# Editing a minibinder against osmotically-inducible protein Y

Target, osmotically-inducible protein Y from Enterobacteriaceae: MSDKLHVRDSKESSMKGYAGDTATTSEVKAKLLADDIVPSRNVKVETTDGIVQLSGTVKSQAQSDRAESIAKAVDGVKSVKNDLKMQ

Starting binder: GKEIEEILLEFIKLRVSALTILEDIQDLVDDNDKDFKKFVKKFVKIFDRATKELKKELGGDPKKLRKIVKDFQKELDKLFKKELKKLLKKNQ

Computed backbone of the complex, before any changes:
């Protein structure tokens, strides 16, 4: 019984986490795509357990800061890991 | 329950599908194309409204949740049909 409950809880947690992270990723991506300043084409967005990782390239620190600010404003984002590099 | 999770997953799938199309269009237009950016901003407005409505109704009746998602799908279909036609004519 406890092994079955533990496995089921683990699977449900993983699927819930994946769905939530997918929803977060899509919202961040949509808002970056709508932005006039951030070169969203060159920005990769990944979300794990509510932590958004931004990677890729931008042309300025201002673009990097703006991308981070956009991601932070999305509901469900616990923190942003900004790994954007300047060209 | 399972029904509510299925409804929310459908909403996520619609968002991802629409976003994939927008990213494909992004590859076909100039950076900061004004018509494309306006299209994306309209998508984000519809998306944000539907998300807000879903959050308000999460503890409620699954029928209300299904209506919100169905209305979102209808709004997306209308927007994409109109804006894709406009973008394709512009780039002929």
């Amino acid at each position: 019984m406890s092994d079955k409950l533990h496995v089921r809880d683990s699977k449900e947690s993983s699927m819930k986490g994946y769905a939530g992270d997918t929803a977060t990723t899509s919202e961040v991506k949509a808002k970056l795509l709508a932005d006039d300043i951030v070169p969203s084409r060159n920005v990769k967005v990944e979300t794990t357990d509510g932590i958004v990782q931004l990677s890729g390239t931008v042309k300025s620190q201002a673009q990097s800061d703006r991308a981070e600010s956009i991601a932070k404003a999305v509901d469900g984002v616990k923190s942003v890991k900004n790994d954007l590099k300047m060209q | 329950g399972k029904e509510i999770e299925e409804i929310l997953l459908e909403f996520i799938k619609l968002r991802v599908s629409a976003l994939t199309i927008l990213e494909d269009i992004q590859d076909l237009v100039d950076d900061n194309d004004k018509d494309f950016k306006k299209f994306v901003k309209k998508f984000v407005k519809i998306f944000d409204r539907a998300t807000k409505e879903l959050k308000k109704e999460l503890g409620g009746d699954p029928k209300k949740l299904r209506k919100i998602v169905k209305d979102f799908q209808k709004e997306l279909d209308k927007l994409f049909k109109k804006e894709l036609k406009k973008l394709l004519k512009k780039n002929q």

All structures and binding effects described here are computed, not measured.

## The charged edge of helix 2 and the middle of helix 1

Variant 1 changes the binder's glutamate 5 to tyrosine, lysine 41 to leucine and aspartate 48 to glutamine; predicted binding drops sharply. In the starting binder, Lys41 forms a salt bridge with target Asp36, and Asp48 forms one with target Lys31. Neutral replacements cannot keep these charge pairs, which may explain the drop, but the variant has no reliable modelled placement to inspect. The start remains the working design.

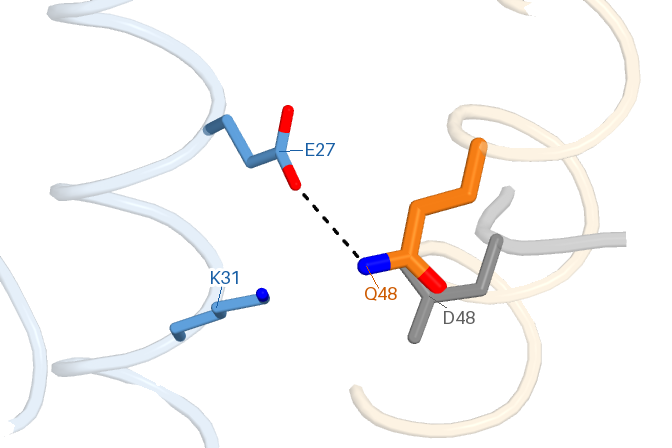
Aspartate 48 to glutamine, with the old side chain in gray, the new one in orange, and target Glu27 and Lys31 in blue. Here and below, any dashes link polar atoms that lie close in one sampled model; the text counts only contacts that most of the models share.

Variant 2 logs glutamate 5 to phenylalanine and leucine 19 to valine. Predicted affinity improves. Where the glutamate only grazes target Lys16, the phenylalanine rests against it, plausibly using the lysine's hydrocarbon stem. The smaller valine keeps target Ser26 and Lys29 but gives up Ala30, and binder Leu22 eases off target Leu33. Either edit could be responsible, and both enter the working design.

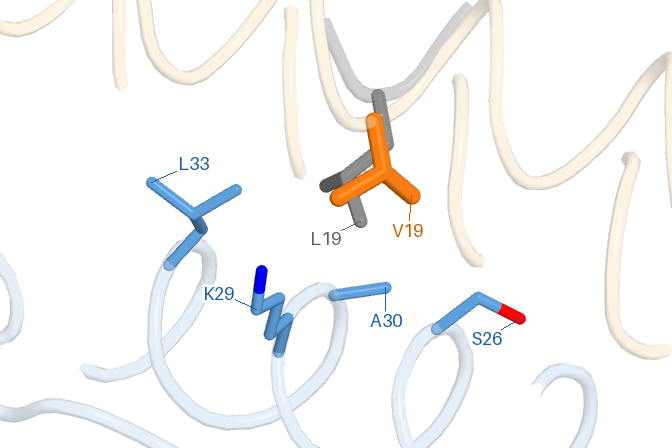
Leucine 19 to valine, beside target Ser26, Lys29, Ala30 and Leu33.

With valine 19 to isoleucine, glutamate 23 to methionine and aspartate 27 to asparagine, variant 3 has a lower computed binding strength than the working design. The isoleucine trades target Lys29 for Ala30, while the methionine loses the glutamate's salt bridge to target Lys29 and its packing against Lys29 and Leu33. Binder position 27 stays marginal, so the loosened hold on that lysine is a likely cause.

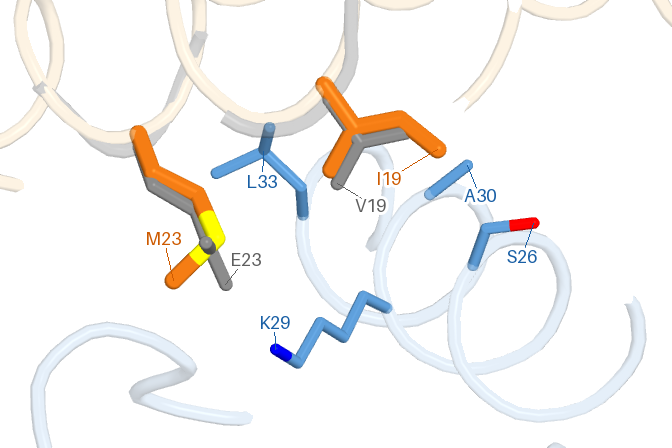
Valine 19 to isoleucine and glutamate 23 to methionine, with target Ser26, Lys29, Ala30 and Leu33.

In variant 4, editing valine 16 to isoleucine, valine 29 to threonine and phenylalanine 43 to tryptophan severely compromises predicted affinity. Binder Ile16 settles against target Thr22, which binder Ile12 loses. In the binder's loop, Thr29 keeps the backbone hydrogen bond to target Arg41, and the tryptophan still meets target Ala30. These small shifts do not explain so large a drop.

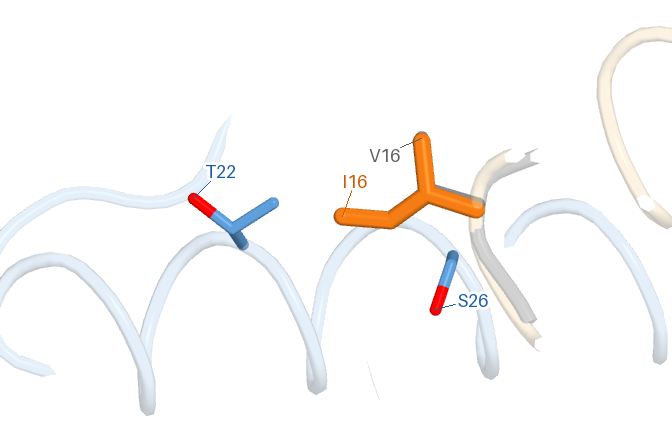
Valine 16 to isoleucine, near target Thr22 and Ser26.

Variant 5 tries valine 19 to proline and asparagine 32 to glutamate; modelled binding falls steeply. No dependable bound structure emerges. Proline lacks the backbone hydrogen that a helix needs, so it may distort helix 1 where the valine meets target Ser26 and Lys29. The loop edit could also bring a negative charge near target Asp36.

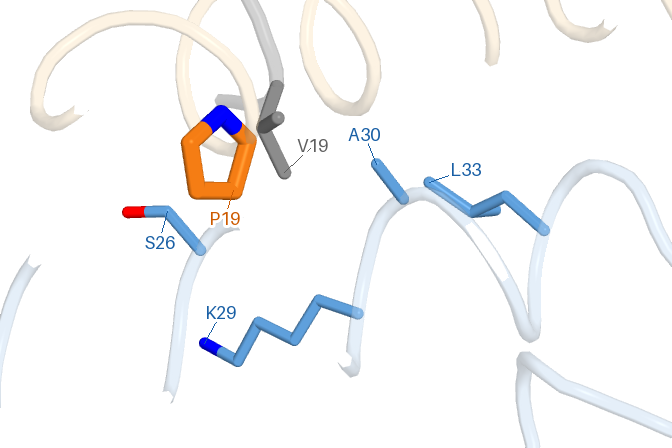
Valine 19 to proline, with target Ser26, Lys29, Ala30 and Leu33.

Variant 6 logs leucine 9 to methionine and glutamate 23 to asparagine. Predicted affinity worsens. The methionine makes fuller contact with target Ala19 than the leucine does, but the short, neutral asparagine hardly reaches target Lys29 and Leu33. Losing the salt bridge and packing there probably outweighs the gain.

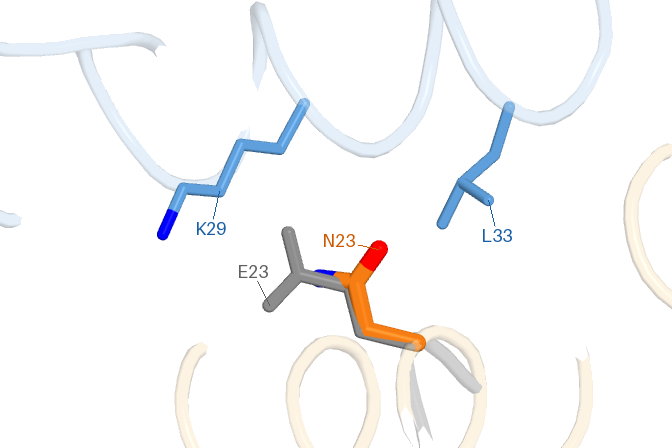
Glutamate 23 to asparagine, facing target Lys29 and Leu33.

For variant 7, with valine 16 to serine, glutamate 23 to aspartate and glutamine 26 to leucine, expected binding is weaker than for the working design. The aspartate keeps the charge yet loses the bridge to target Lys29, suggesting that reach matters too. The leucine retains target Arg41 but gives up the glutamine's contact with Leu33 and hydrogen bond to Ser40. The new serine stays peripheral, while binder Arg15 loses its bond to target Ser26 and binder Val44 leaves target Lys31.

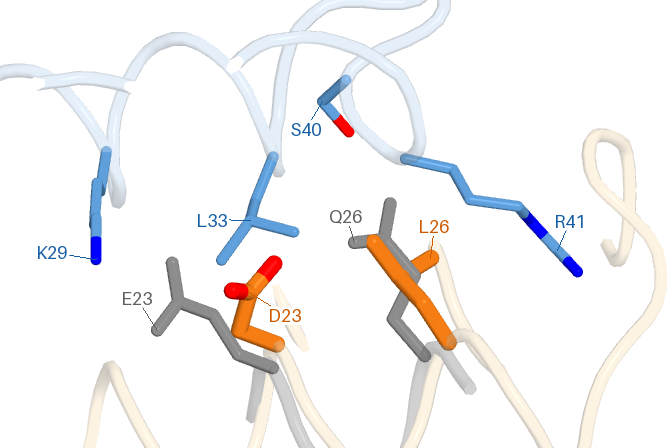
Glutamine 26 to leucine and glutamate 23 to aspartate, with target Lys29, Leu33, Ser40 and Arg41.

## Along the target helix and into its loop

In variant 8, changing isoleucine 12 to leucine, aspartate 27 to tyrosine and lysine 37 to aspartate greatly weakens predicted affinity. The leucine covers the same target Ala19, Thr22 and Ala23, and the tyrosine only skims target Arg41. The new aspartate loses the lysine's hydrogen bonds to the backbone of target Leu33 and Asp35. Carbonyls exposed at a helix end suit a positive donor, so reversing the charge is a plausible cost. Binder Val19, Gln26 and Lys41 also lose packing, though Asp31 gains some.

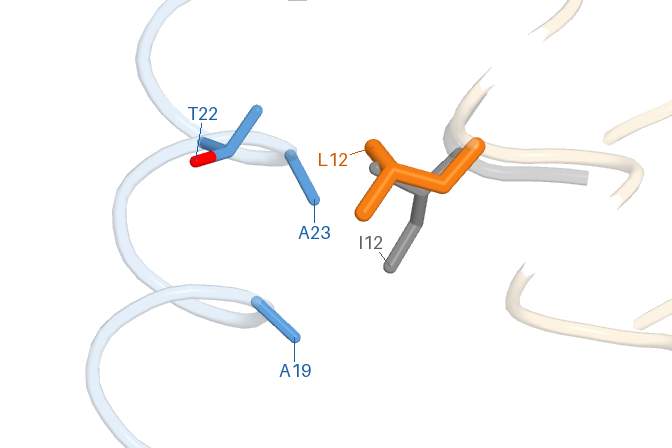
Isoleucine 12 to leucine, against target Ala19, Thr22 and Ala23.

Variant 9 tries valine 29 to phenylalanine, lysine 37 to arginine and phenylalanine 47 to tyrosine; binding drops heavily, per the model. The arginine pairs with target Asp36 in place of the lysine's backbone bonds, so positive charge alone may not suffice. The tyrosine keeps target Glu27 but loses Ala30. Binder position 29 retains its backbone bond, while binder Gln26 loses its bond to target Ser40.

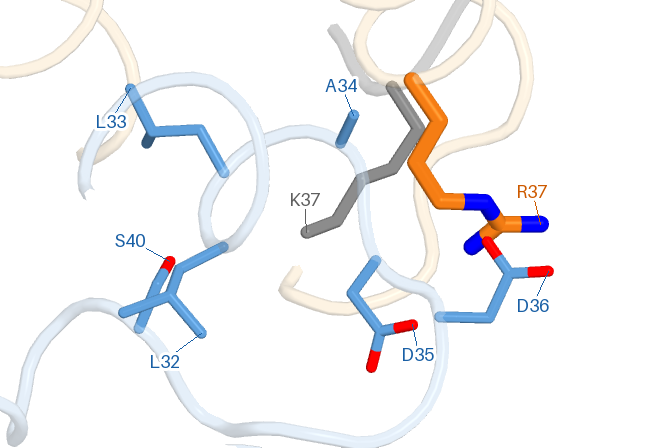
Lysine 37 to arginine, with target Leu32 through Asp36 and Ser40.

Variant 10 logs valine 29 to glutamate, lysine 41 to valine and phenylalanine 47 to asparagine. Computed affinity declines. The backbone bond at binder position 29 again survives, but Val41 forfeits the bridge to target Asp36 and most contact with Ala34. The asparagine hydrogen-bonds to target Glu27, perhaps a poor exchange for a ring covering both Glu27 and Ala30. Packing also shifts around binder Arg15 and Val19.

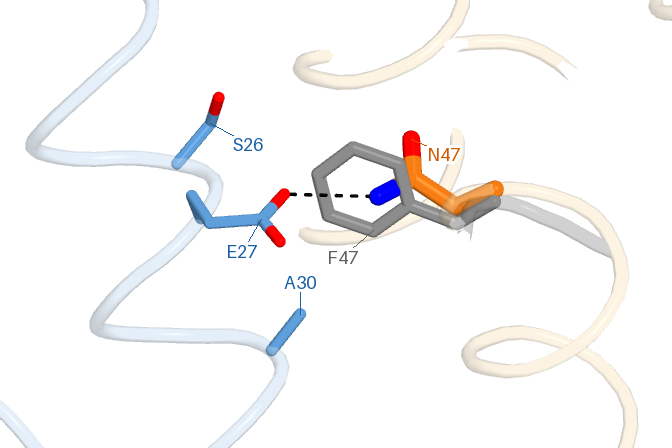
Phenylalanine 47 to asparagine, near target Ser26, Glu27 and Ala30.

With valine 16 to threonine and lysine 37 to aspartate, variant 11 is predicted to bind less strongly than the working design. The threonine gains contact with target Thr22 and a hydrogen bond to target Ser26, while binder Arg15 loses its own bond to that serine. Binder Asp37 again finds no lasting partner, and its missing backbone bonds may outweigh the additions.

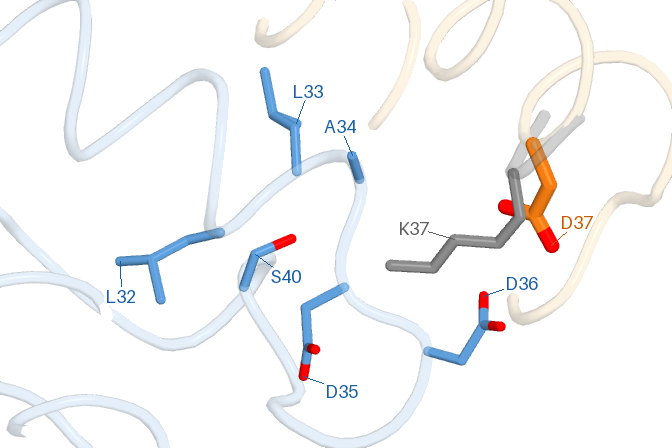
Lysine 37 to aspartate, with target Leu32 through Asp36 and Ser40.

In variant 12, editing valine 19 to arginine and valine 44 to methionine cuts predicted affinity sharply. The valines lie against the target helix, the first at Ser26 and Lys29, the second at Ala30 and Lys31. Longer side chains may crowd this seam, and arginine could repel target Lys29, but the modelled complex is too uncertain to confirm either idea.

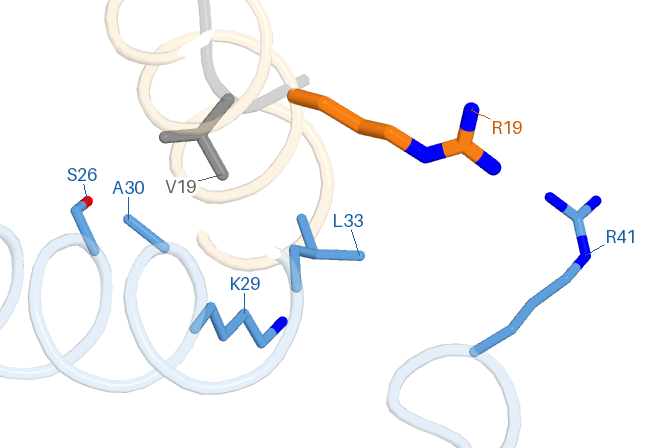
Valine 19 to arginine, with target Ser26, Lys29, Ala30, Leu33 and Arg41.

Variant 13 tries glutamate 23 to tyrosine, aspartate 27 to phenylalanine and valine 44 to leucine; modelled binding drops. The tyrosine keeps the glutamate's packing and bonds to the backbone of target Ser40 and Val43. The phenylalanine leans on target Arg41, and the leucine keeps the valine's partners. However, the salt bridges from binder position 23 to target Lys29 and from binder Asp48 to target Lys31 both disappear. The added contacts apparently do not compensate.

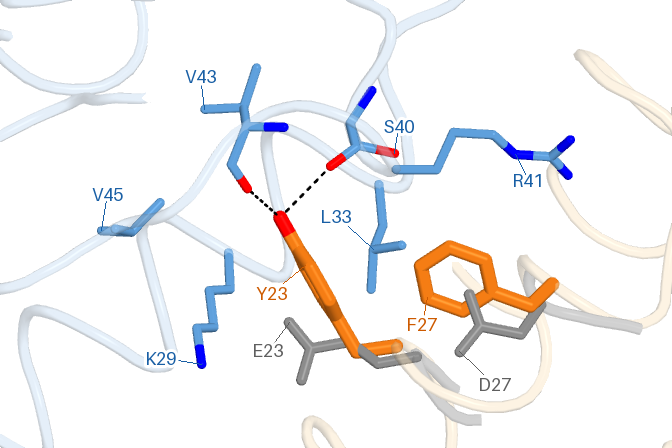
Glutamate 23 to tyrosine and aspartate 27 to phenylalanine, with target Lys29, Leu33, Ser40, Arg41, Val43 and Val45.

Variant 14 logs valine 16 to alanine, aspartate 31 to glutamate and phenylalanine 47 to methionine. Predicted affinity improves. The methionine covers target Glu27 and Ala30 as the ring does, and its flexibility may allow an easier fit. The alanine stays peripheral, binder Glu31 gives up the aspartate's bridge to target Arg41, and binder Arg15 loses its bond to target Ser26. The contacts do not account for the gain, and no edit is isolated. All three join the working design.

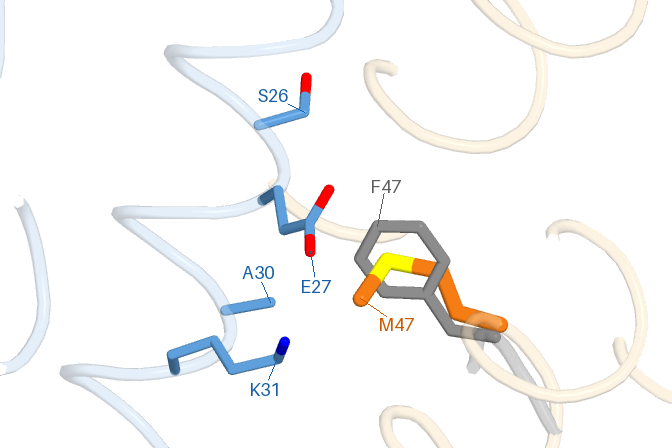
Phenylalanine 47 to methionine, beside target Ser26, Glu27, Ala30 and Lys31.

## Around target Leu33

For variant 15, with glutamine 26 to histidine, asparagine 32 to aspartate and threonine 51 to serine, computed binding is about level with the working design. The histidine keeps target Leu33 and the backbone bond to Arg41, but loses the Ser40 bond and the Arg41 packing. Neither of the other new residues holds a steady contact, while binder Glu31 gains target Pro39. The edits are not carried forward.

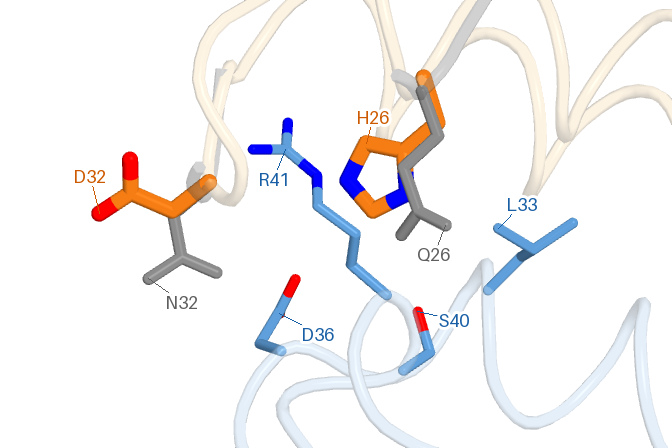
Glutamine 26 to histidine and asparagine 32 to aspartate, with target Leu33, Asp36, Ser40 and Arg41.

In variant 16, changing phenylalanine 36 to leucine and lysine 37 to isoleucine compromises expected affinity. The leucine loses the ring's contact with target Leu33. The isoleucine touches target Asp36, but its side chain cannot donate the lysine's hydrogen bonds, and binder Lys41 loses its bridge to that aspartate. Any of these losses could contribute, even though binder Glu23 picks up target Leu33.

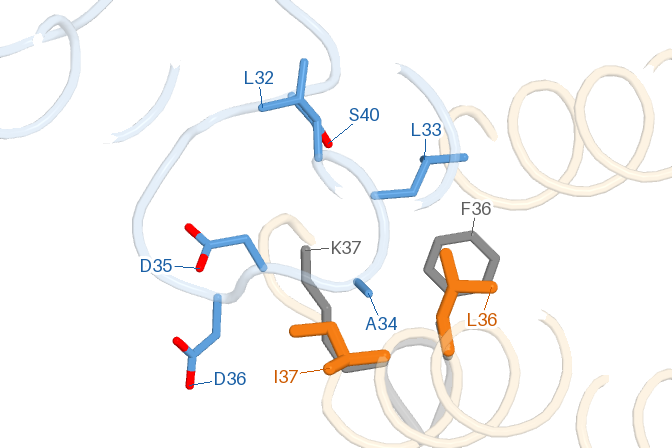
Lysine 37 to isoleucine and phenylalanine 36 to leucine, with target Leu32 through Asp36 and Ser40.

Variant 17 tries arginine 15 to lysine and valine 40 to isoleucine; predicted binding holds roughly steady. The lysine keeps the bridge to target Glu27 without the arginine's bond to the backbone of Ala23. The isoleucine still covers target Leu33 and Ala34, although binder Phe36 slips off Leu33. Binder Asp48 no longer sits close to the like-charged target Glu27, possibly offsetting these losses. The working design is unchanged.

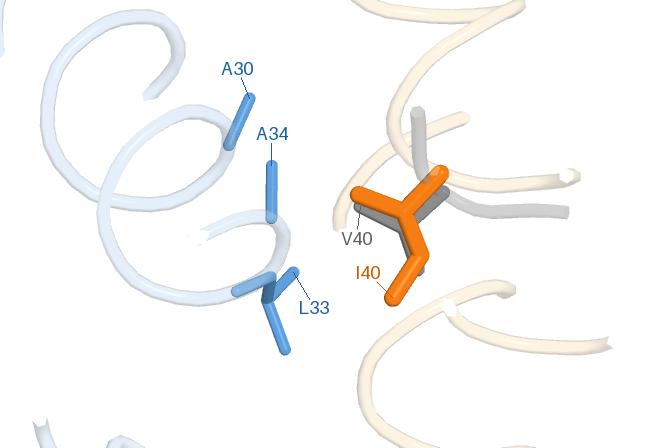
Valine 40 to isoleucine, against target Ala30, Leu33 and Ala34.

Variant 18 logs valine 19 to isoleucine, leucine 22 to tyrosine and lysine 41 to valine. Modelled affinity worsens greatly. The binder cannot be placed with confidence, so any explanation is tentative. The edits remove the lysine that pairs with target Asp36 and add bulk to helix 1, including where the leucine only brushes target Leu33.

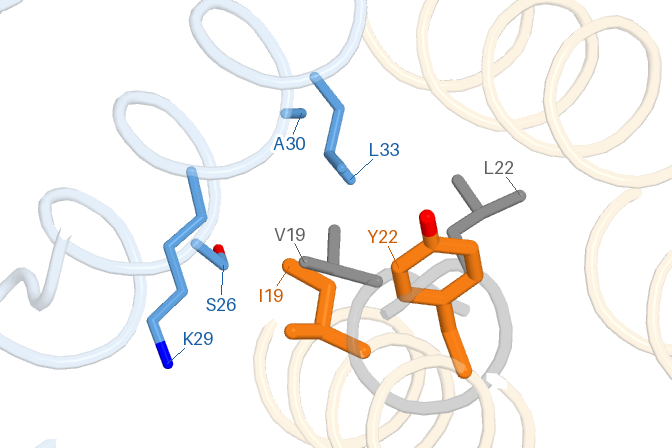
Valine 19 to isoleucine and leucine 22 to tyrosine, with target Ser26, Lys29, Ala30 and Leu33.

## The whole interface

The best design overall is variant 14, which carries Phe5, Ala16, Val19, Glu31 and Met47. It is predicted to bind far better than the start, with a confidently modelled interface.

Final binder: GKEIFEILLEFIKLRASAVTILEDIQDLVDENDKDFKKFVKKFVKIMDRATKELKKELGGDPKKLRKIVKDFQKELDKLFKKELKKLLKKNQ

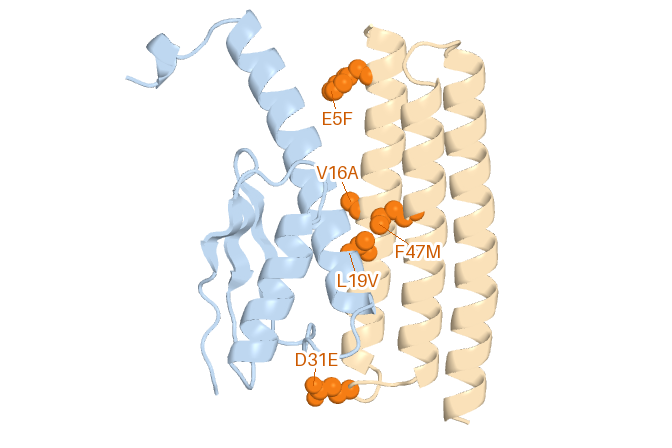
The final complex, with the target in pale blue, the binder in pale orange and the side chains that differ from the start as orange spheres.

The predictions favor a nonpolar strip laid along the target helix. On binder helix 1, Phe5 meets target Lys16, Ile12 covers target Ala19, Thr22 and Ala23, and a compact Val19 fits by target Ser26 and Lys29. On helix 2, Phe36 and Val40 cover target Leu33, while Phe43, Val44 and Met47 surround target Ala30.

Around that strip, they favor complementary charges with enough reach. Binder Arg15 pairs with target Glu27, Glu23 with target Lys29, Lys41 with target Asp36, Asp48 with target Lys31, and Lys55 with target Asp75. Binder Lys37 donates hydrogen bonds to the target backbone, and the backbones of binder Gln26 and Val29 hold target Arg41. Lysine at binder position 15, histidine at 26 and isoleucine at 40 appear tolerated.

The predictions disfavor variants that replace binder Glu23, Lys37 or Lys41, put proline, arginine or isoleucine at 19, or bring a polar group to 47. Because every variant combines edits, these are patterns rather than isolated effects. Across them, new contacts seldom make up for disturbing the polar anchors that are already in place.